Minibinder designs against a Streptomyces UspA domain-containing protein

The surface covered by the binder, on a UspA domain-containing protein from Streptomyces, consisted of a largely hydrophobic strand near the C-terminus, the loops around it and the face of a neighboring, highly charged helix. The binder, a 66-residue miniprotein, laid its first strand along the target strand and set its own helix against the target helix. All structures, and all verdicts on whether binding rose, fell or held, came from computation rather than measurement.

Target sequence: MIVVRGDRAGLAGMHERILLGVGEADTCAEAVRFAFREAELRGCILDVVRAWRRPVYDVSGDRLSAAGPAEEYGRRAAALLDAQLEPVSAAYPHVRTRPATVEGPAGKILVDRSAAADLVITGARRRTGHFGLQLGRASHTLLHHAQSPVAVVPQRH

Starting binder sequence: GPLKIDLSKARFMYHNPKTGNTVVALERDGRFRPYQIDEDIRASDDQPLTPEEAAEVKRILDFLNQ

Computed backbone of the complex, before any changes:
């Protein structure tokens, strides 16, 4: 008997899903392009996640207005995600995508969702003036804790 | 002795938690060159990539090198 990580895929199937974590536009454009190409080649659904967070503080202890600030940050995240995917999606019209914006820390969200993925893809910023990857917190979390293979794809320029 | 890899020059990273296999790529002369590395960030071939890992890494590198 083969035990698959997370028990969910032990039902004799692959997930046939690629998970793409999308951050700032200057960190992920090449990762987005690669993810669409890979999803097309594998015939996988492409799950796309952009994490967002509300401002952290209410020092008075009062909760934030539930409808106003959270809704605005969520709409911004959705608009940014749509803008990041649109040009690449047009080039890959047969790739099925499941875009989502999710409130919370990106690393934890991607690690949790990696249990249902065959590959997790995320981007990395190129270091100014030097070669090399500038890994964000989410990429570090994924490389240590993901439940599937992880590819960190560099930004060109 | 094993080749030490300078991660500040890495332009790509792949890690598979099921096997522990890690591949980084360094850019040299406009091309990405892959190195499998161990926990001490040294080039290592002690554990070969699985065929699936090799195919995944190859597709990523072909994408980067086009």
């Amino acid at each position: 008997m083969i035990v698959v990580r997370g028990d969910r895929a032990g039902l004799a199937g692959m997930h046939e899903r690629i998970l793409l974590g999308v951050g700032e536009a200057d960190t992920c454009a090449e990762a987005v392009r690669f993810a669409f190409r890979e999803a097309e080649l594998r015939g996988c659904i492409l799950d796309v996640v952009r994490a967002w967070r509300r401002p952290v503080y209410d020092v008075s202890g009062d909760r934030l207005s539930a409808a106003g600030p959270a809704e605005e940050y969520g709409r911004r995240a959705a608009a940014l995600l749509d803008a990041q995917l649109e040009p690449v999606s047009a080039a890959y019209p047969h790739v099925r995508t499941r875009p989502a914006t999710v409130e919370g820390p990106a690393g934890k969200i991607l690690v949790d969702r990696s249990a249902a993925a065959d590959l997790v893809i995320t981007g990395a910023r190129r270091r100014t003036g030097h070669f090399g990857l500038q890994l964000g917190r989410a990429s570090h979390t994924l490389l240590h804790h993901a439940q599937s293979p992880v590819a960190v794809v560099p930004q060109r320029h | 002795g094993p080749l030490k890899i300078d991660l500040s020059k890495a332009r790509f990273m792949y890690h598979n938690p099921k096997t522990g296999n890690t591949v980084v790529a360094l850019e040299r002369d406009g091309r990405f060159r892959p190195y499998q590395i161990d926990e001490d960030i040294r080039a290592s071939d002690d554990q070969p990539l699985t065929p699936e890992e090799a195919a995944e890494v190859k597709r990523i590198l072909d994408f980067l090198n086009q």

Each design was made from the best binder so far, called the template, and compared with it. Replacements always refer to the binder, and they were discarded unless described as kept.

Design 1. Y14L replaced a tyrosine in the binder's first strand that rested on target P149. With this replacement, the predicted hold on the target loosened greatly. The variant could not be placed on the target with confidence, so its contacts were unknown. Aromatic rings stack well against proline, and a shorter, branched leucine probably could not supply the same flat surface.

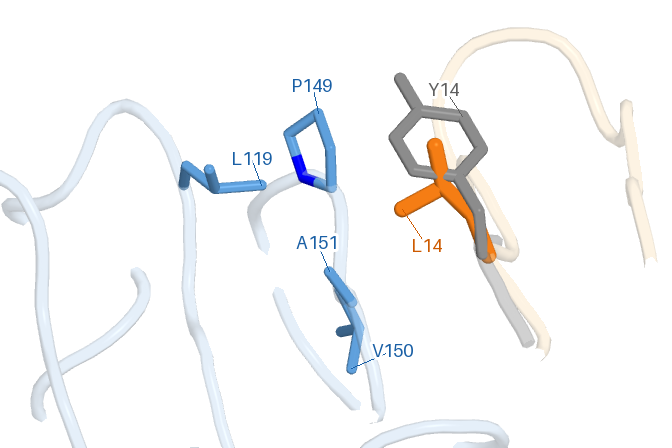
Y14L overlaid on the template's pose near target L119, P149, V150 and A151, with the old side chain gray, the new one orange and target residues blue. Dashes in these pictures mark polar contacts in a single prediction; the text goes by what most predictions agree on, which may be fewer bonds.

Design 2. M13E/H15R changed two first-strand residues that both touched target L143 and made backbone hydrogen bonds to target V152 and V150, respectively. Relative to the template, the pair made the predicted interaction much weaker. No reliable binding arrangement emerged. Charged side chains beside a hydrophobic patch may have been costly to bury, though neither replacement could be blamed individually.

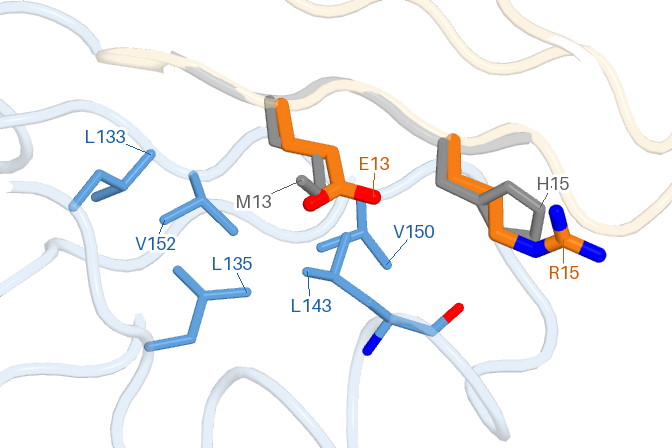
M13E/H15R with target L133, L135, L143, V150 and V152.

Design 3. I41G removed the side chain of a binder loop residue that had no lasting contact with the target. The variant's computed binding was judged about equivalent to the template's. The glycine also stayed clear of the target, while binder P17 picked up a contact with target Q147. The isoleucine apparently contributed little to the interface, and the template stayed as it was.

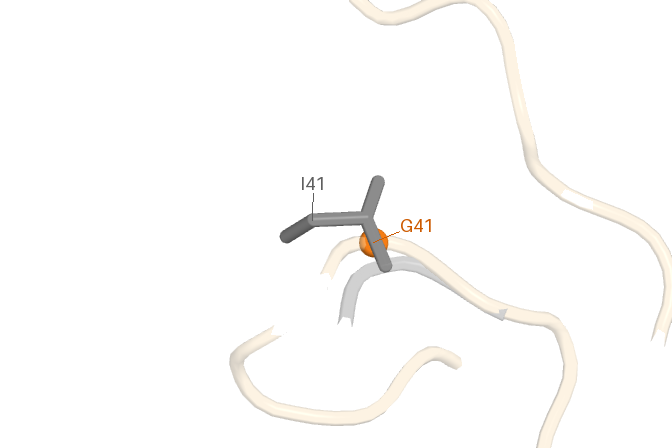
I41G, with no target residue close enough to be drawn.

Design 4. R11E reversed the charge of a first-strand residue that lay against target F131 and R126, close to the latter's positive charge. When it went into the binder, predicted affinity rose sharply. E11 lay against target R127 and P154. Binder F12 gained a contact with target L143 as binder M13 lost its own, and binder F63 reached target V153. No salt bridge appeared at E11, so relief of repulsion from the arginine-bearing target loop was the likeliest explanation. R11E was kept in the new template.

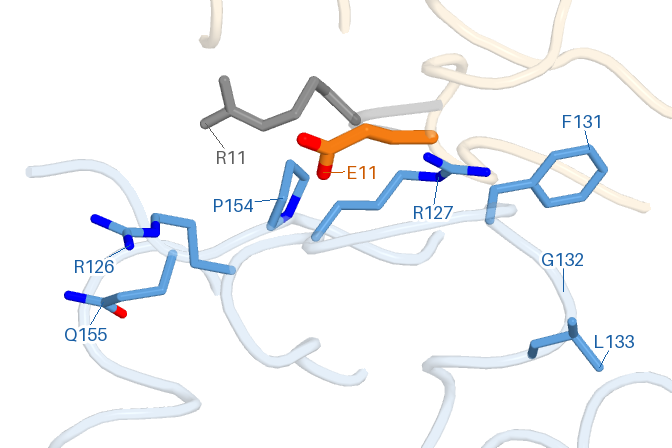
R11E with target R126, R127, F131, L133 and P154.

Design 5. E11A/I41G shortened the glutamate that touched target R127 and P154 and again removed the loop isoleucine, which made no steady contact. In the prediction, this variant seemed to bind more strongly than the template. A11 only grazed target R126, G132, L133 and P154, and G41 remained off the interface. Binder F12 moved from target L143 to P154, and binder F63 lost target V153. Position 11 evidently needed no negative charge, and a small residue may have let the strand settle closer. The earlier neutral result for I41G pointed toward the alanine, but E11A was not tried alone. Both replacements were kept in the new template.

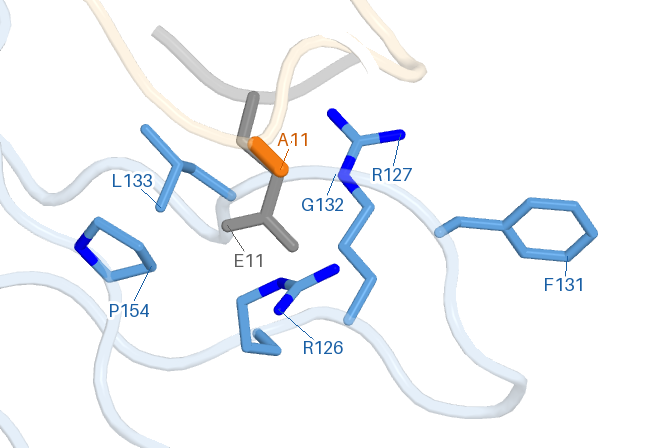
E11A with target R126, R127, F131, G132, L133 and P154.

Design 6. K9Y/E56I replaced a loop lysine that brushed target F131 and G132 and a helix glutamate that formed a salt bridge with target R42. With the pair, the modelled grip on the target loosened. Y9 made only glancing contact with target H130, F131 and G132. I56 lay against target F34, E38 and L119, the salt bridge was gone, and binder F32 left target P154. The added hydrophobic contact may not have repaid the lost charge pair, although the tyrosine could also have contributed.

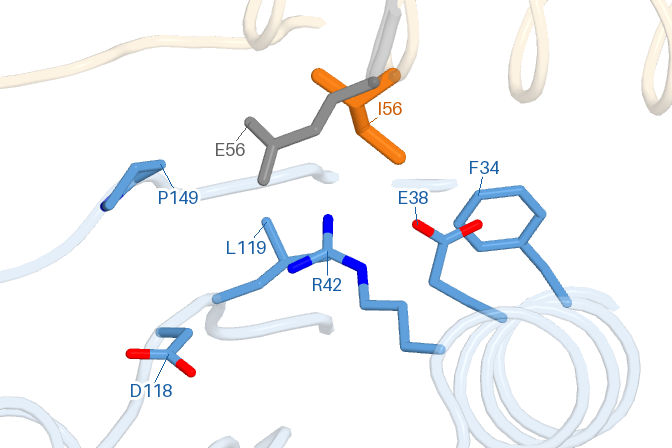
E56I with target F34, E38, R42, L119 and P149.

Design 7. M13F/Y14L altered adjacent first-strand residues: in this template M13 touched target L133 and hydrogen-bonded to the backbone of target V152, while Y14 rested on target P149. The pair made the computed interaction far weaker than the template's. F13 retained the backbone bond and leaned on target L143 and V152, and L14 shifted to target A151. Binder N16 lost target P149, binder F12 lost target P154, and binder A10 lost its backbone bond to target L133. Given design 1, Y14L could have accounted for the drop, leaving the effect of M13F unclear.

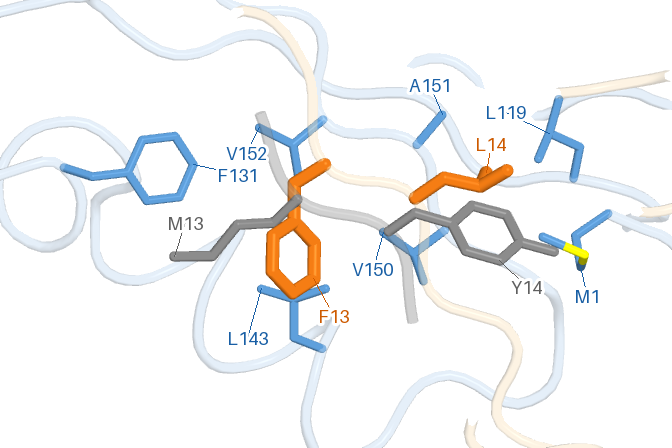
M13F/Y14L with target L119, F131, L143, V150, A151 and V152.

Design 8. Y14L/E53Q combined the replacement of the tyrosine on target P149 with a change to a helix glutamate that had no steady target contact. Scored against the template, its predicted binding was much worse. Q53 stayed off the target, and L14 again moved to target A151. Binder F12 traded target P154 for F34, A151 and V153, while the contacts of binder A10 with target L133 and binder N16 with target P149 again vanished. The repeated pattern suggested that the tyrosine helped position the whole strand.

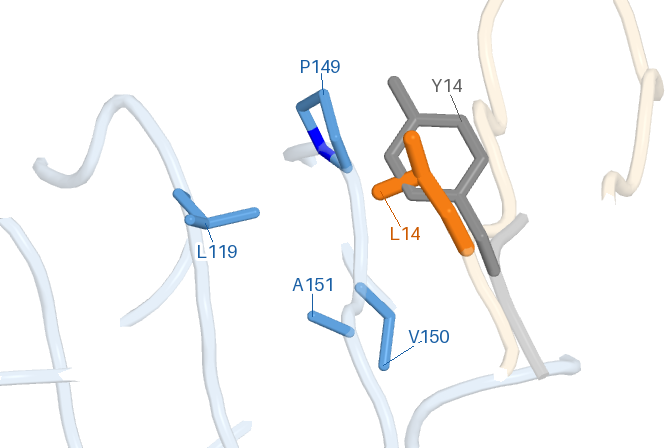
Y14L with target L119, P149, V150 and A151.

Design 9. F63E put an acid in place of the binder helix phenylalanine that nestled among target E30, R33, F34 and R37. Predicted affinity fell steeply. The model gave no trustworthy placement for the variant. Although the nearby arginines might seem to invite a glutamate, the site probably depended on a ring covering target F34 and the nonpolar stems of the charged residues. Target E30 could also have repelled the new charge.

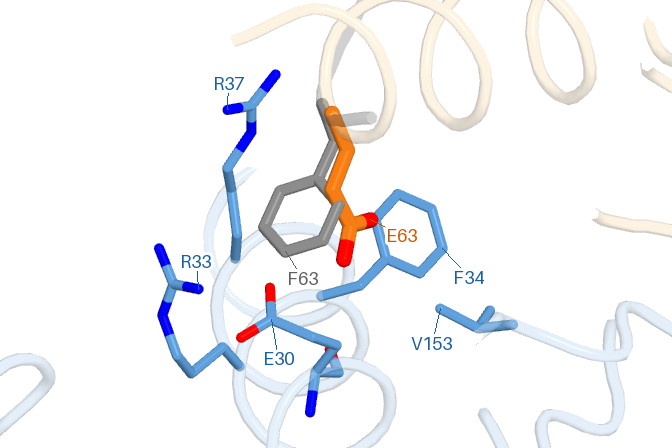
F63E overlaid on the template's pose, with target E30, R33, F34, R37 and V153.

Design 10. Q66M replaced the binder's C-terminal glutamine, which hydrogen-bonded to target R37. The variant was predicted to bind far less strongly than the template. M66 merely skimmed target R37 and R156, and binder R59 lost its contact with target L41. Methionine is a poor hydrogen-bond partner for arginine, so the change probably removed a polar anchor at the end of the binder helix.

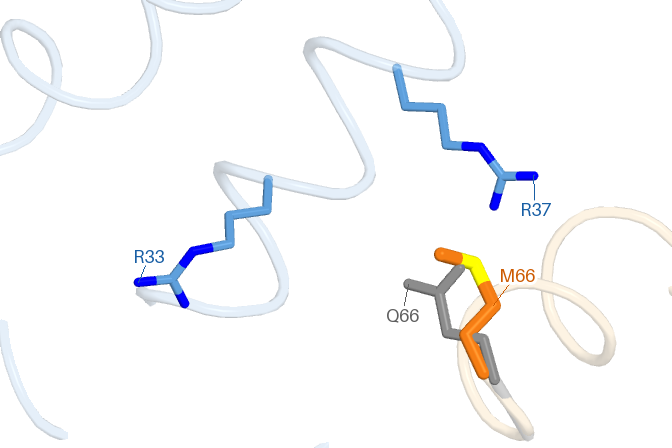
Q66M with target R33 and R37.

Design 11. Y14H/F63Y exchanged two aromatic residues for other rings, one on target P149 and the other among target E30, R33, F34 and R37. With these replacements, the computed hold on the target slackened greatly. The position of the binder became too uncertain to assign contacts. Histidine is smaller than tyrosine, and tyrosine adds a hydroxyl to phenylalanine. Either difference might have spoiled a close fit, and the two could not be separated.

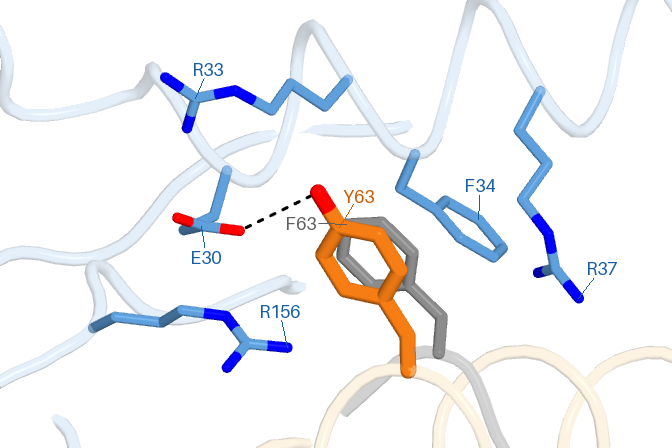
F63Y with target E30, R33, F34, R37 and R156.

Design 12. H15R/P17F changed the strand histidine whose backbone bonded to target V150 and the loop proline that lay against target Q147 and S148. Relative to the template, the predicted interaction became much weaker. R15 retained the backbone bond, touched target L143 and hydrogen-bonded to that residue's backbone. F17 moved to target H144, and binder F12 lost target P154. The extra hydrogen bond was apparently outweighed, perhaps by disturbance of the loop after the strand.

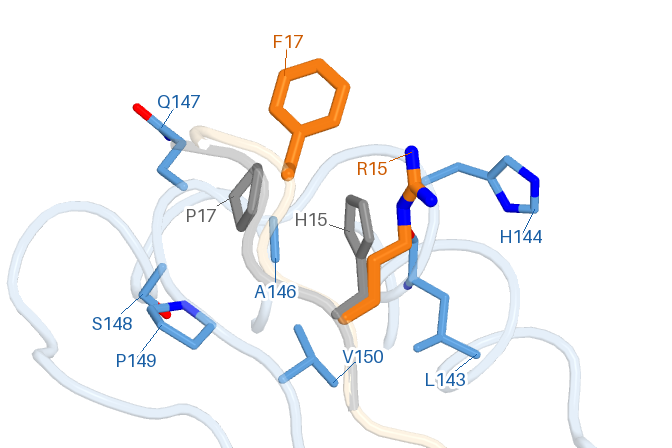
H15R/P17F with target L143, H144, Q147, S148 and V150.

Design 13. A10L/F32Y enlarged a loop alanine whose backbone bonded to target L133 and added a hydroxyl to a third-strand phenylalanine resting on target P154. Its modelled binding was judged far worse than the template's. L10 preserved the backbone bond, while Y32 hydrogen-bonded to target R126 instead of lying on P154. Binder F12 also left P154, and binder R59 left target L41. Uncovering the target proline may have cost more than the new bond returned, but neither replacement was isolated.

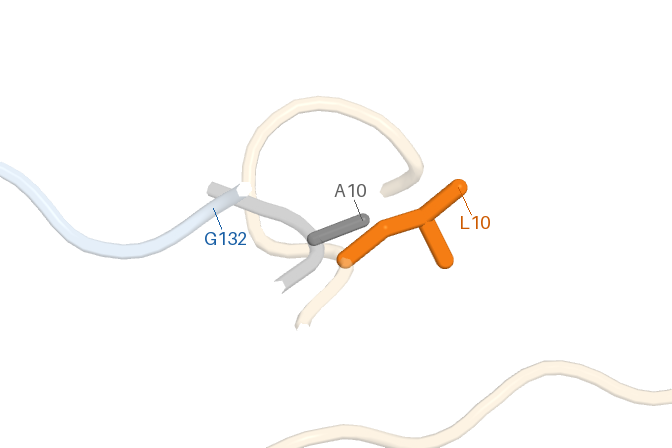
A10L with target G132.

Design 14. Q36R introduced a positive charge at a third-strand position with no persistent target contact. When it was put into the binder, expected affinity dropped sharply. R36 did not engage the target either, although binder F32 lost target P154 and binder R59 lost target L41. The contacts did not explain how this replacement caused so large a drop.

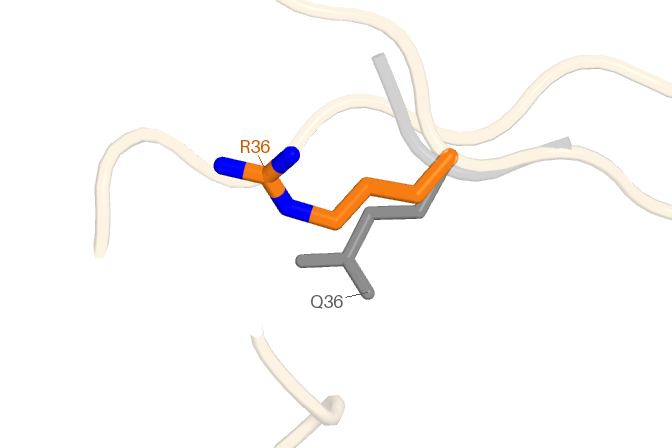
Q36R, with no target residue near enough to be shown.

Design 15. A10D/H15D placed aspartates at two positions whose backbones bonded to target L133 and V150, respectively. The variant appeared, computationally, to bind much less strongly than the template. No dependable model of the complex was obtained. Aspartate is poorly suited to strands and costly to bury, so either replacement could have upset the backbone pairing.

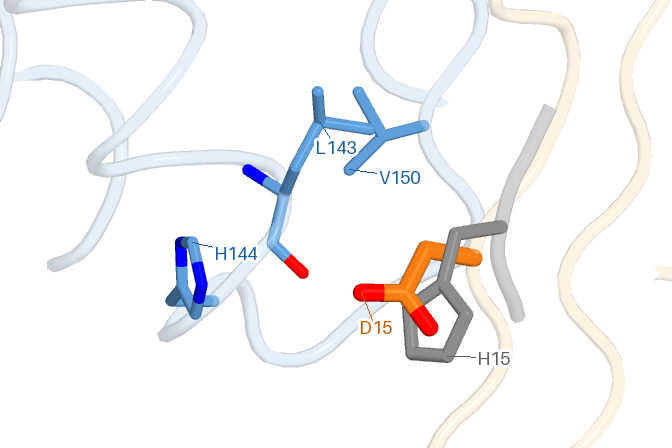
H15D overlaid on the template's pose, with target L143, H144 and V150.

Design 16. P17F, this time alone, replaced the loop proline that touched target Q147 and S148. The predicted hold on the target loosened greatly. F17 lay against target A146 and Q147, binder F12 and F32 both lost target P154, and binder R59 lost target L41. The compact, rigid proline probably shaped the end of the strand in a way that phenylalanine could not. P17F could therefore have explained design 12 without any harm from H15R.

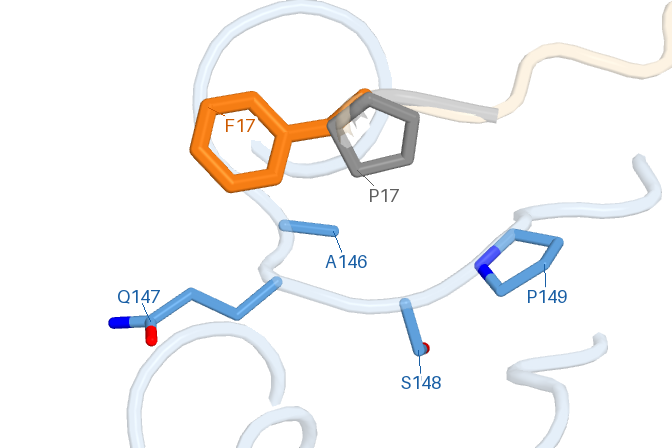
P17F with target A146, Q147, S148 and P149.

Design 17. E27N shortened and neutralized a second-strand glutamate that formed a salt bridge with target R126. This made the computed interaction far weaker than the template's. N27 lay against target F131, the salt bridge disappeared, and binder F12 and F32 both came off target P154. The charge pair had probably secured this edge of the interface, which fitted the earlier benefit of removing a binder arginine near R126.

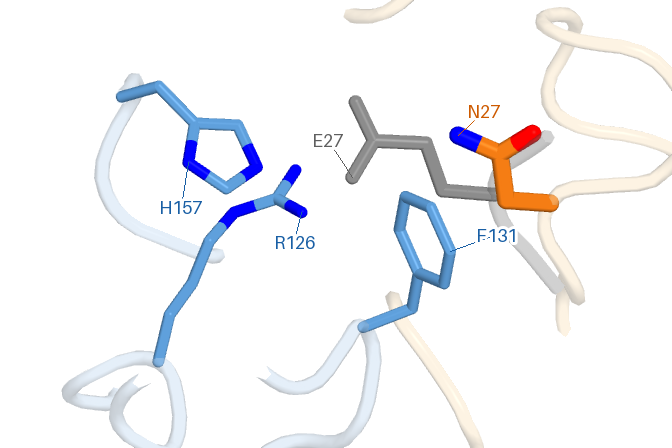
E27N with target R126, F131 and H157.

Design 18. A10P/E27Q replaced the alanine bonded to the backbone of target L133 and the glutamate paired with target R126. Set against the template, its predicted binding was much worse. P10 retained the backbone bond, presumably through its carbonyl. Q27, like the asparagine before it, rested on target F131 without a salt bridge. Binder F32 lost target P154, and binder R59 lost target L41. Because glutamine matches glutamate in length, the missing charge was a likely cause, though the proline may have added to it.

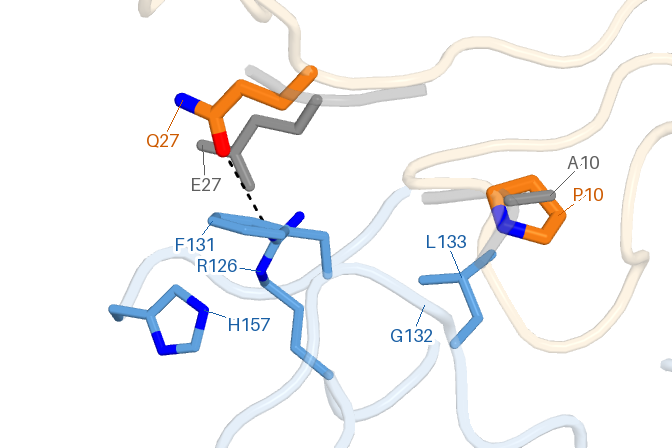
A10P/E27Q with target R126, F131, G132, L133 and H157.

Design 19. E56D/I60Q shortened the helix glutamate paired with target R42 and put a polar residue in place of the isoleucine on target F34. With both in the binder, predicted affinity fell a long way. D56 retained the salt bridge but sat near the like charge of target E38, and Q60 still touched F34. Binder E27 lost its bridge to target R126, binder F12 lost target P154, and binder P17 lost target Q147. Repulsion, poorer hydrophobic packing or both may have shifted the binder.

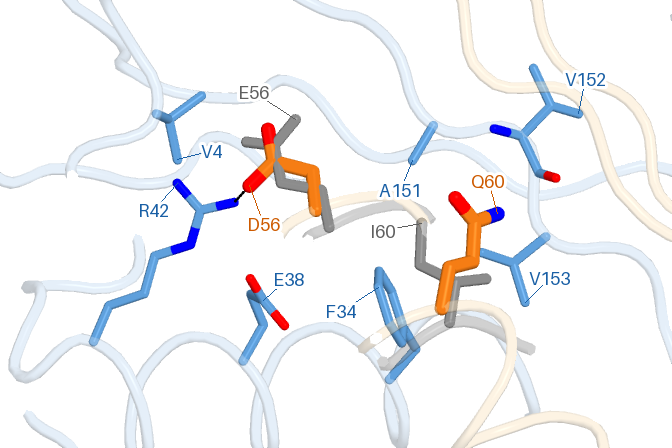
E56D/I60Q with target F34, E38, R42, A151 and V153.

The best binder overall was design 5, which differed from the start by R11A/I41G. It was predicted to bind far better than the starting design, and its interface was modelled with confidence.

Final binder sequence: GPLKIDLSKAAFMYHNPKTGNTVVALERDGRFRPYQIDEDGRASDDQPLTPEEAAEVKRILDFLNQ

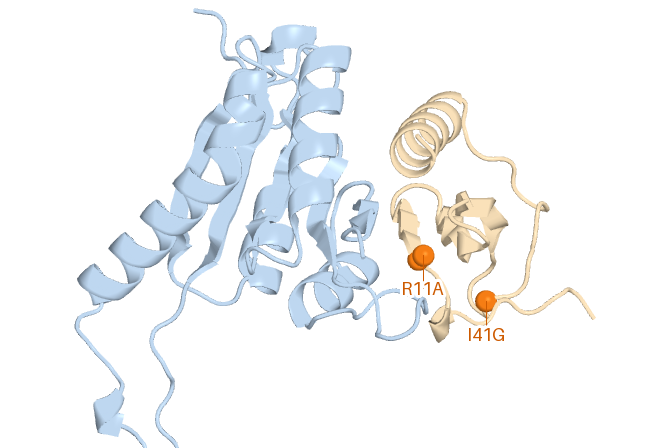
The final complex, with the target pale blue, the binder pale orange and the side chains that differ from the start as orange spheres.

The predictions favored a binder held by backbone hydrogen bonds from its positions 10, 13 and 15 to target L133, V152 and V150. Around that pairing they favored tyrosine at binder position 14 on target P149, proline at 17 beside target Q147 and S148, and phenylalanine at 63 against target F34 and its neighbors. Binder F12, F32 and L64 covered target P154, and binder I60 rested on target F34, although none of these was changed on its own.

At the polar edges, the predictions favored glutamate at binder position 27 for target R126 and glutamine at 66 for target R37. Glutamate at 56 for target R42 was also preferred, on the weaker evidence of paired replacements. At position 11, near target R126 and R127, the best design carried a small, neutral alanine.

The predictions argued against arginine at binder position 11, leucine at 14, a bulky ring at 17, an acid at 63 and loss of the charge at 27. Less directly, they also disfavored charged residues along the paired strand at 13 and 15. New contacts did not make up for losing established ones, and even a position off the interface, such as 36, was not necessarily free to change.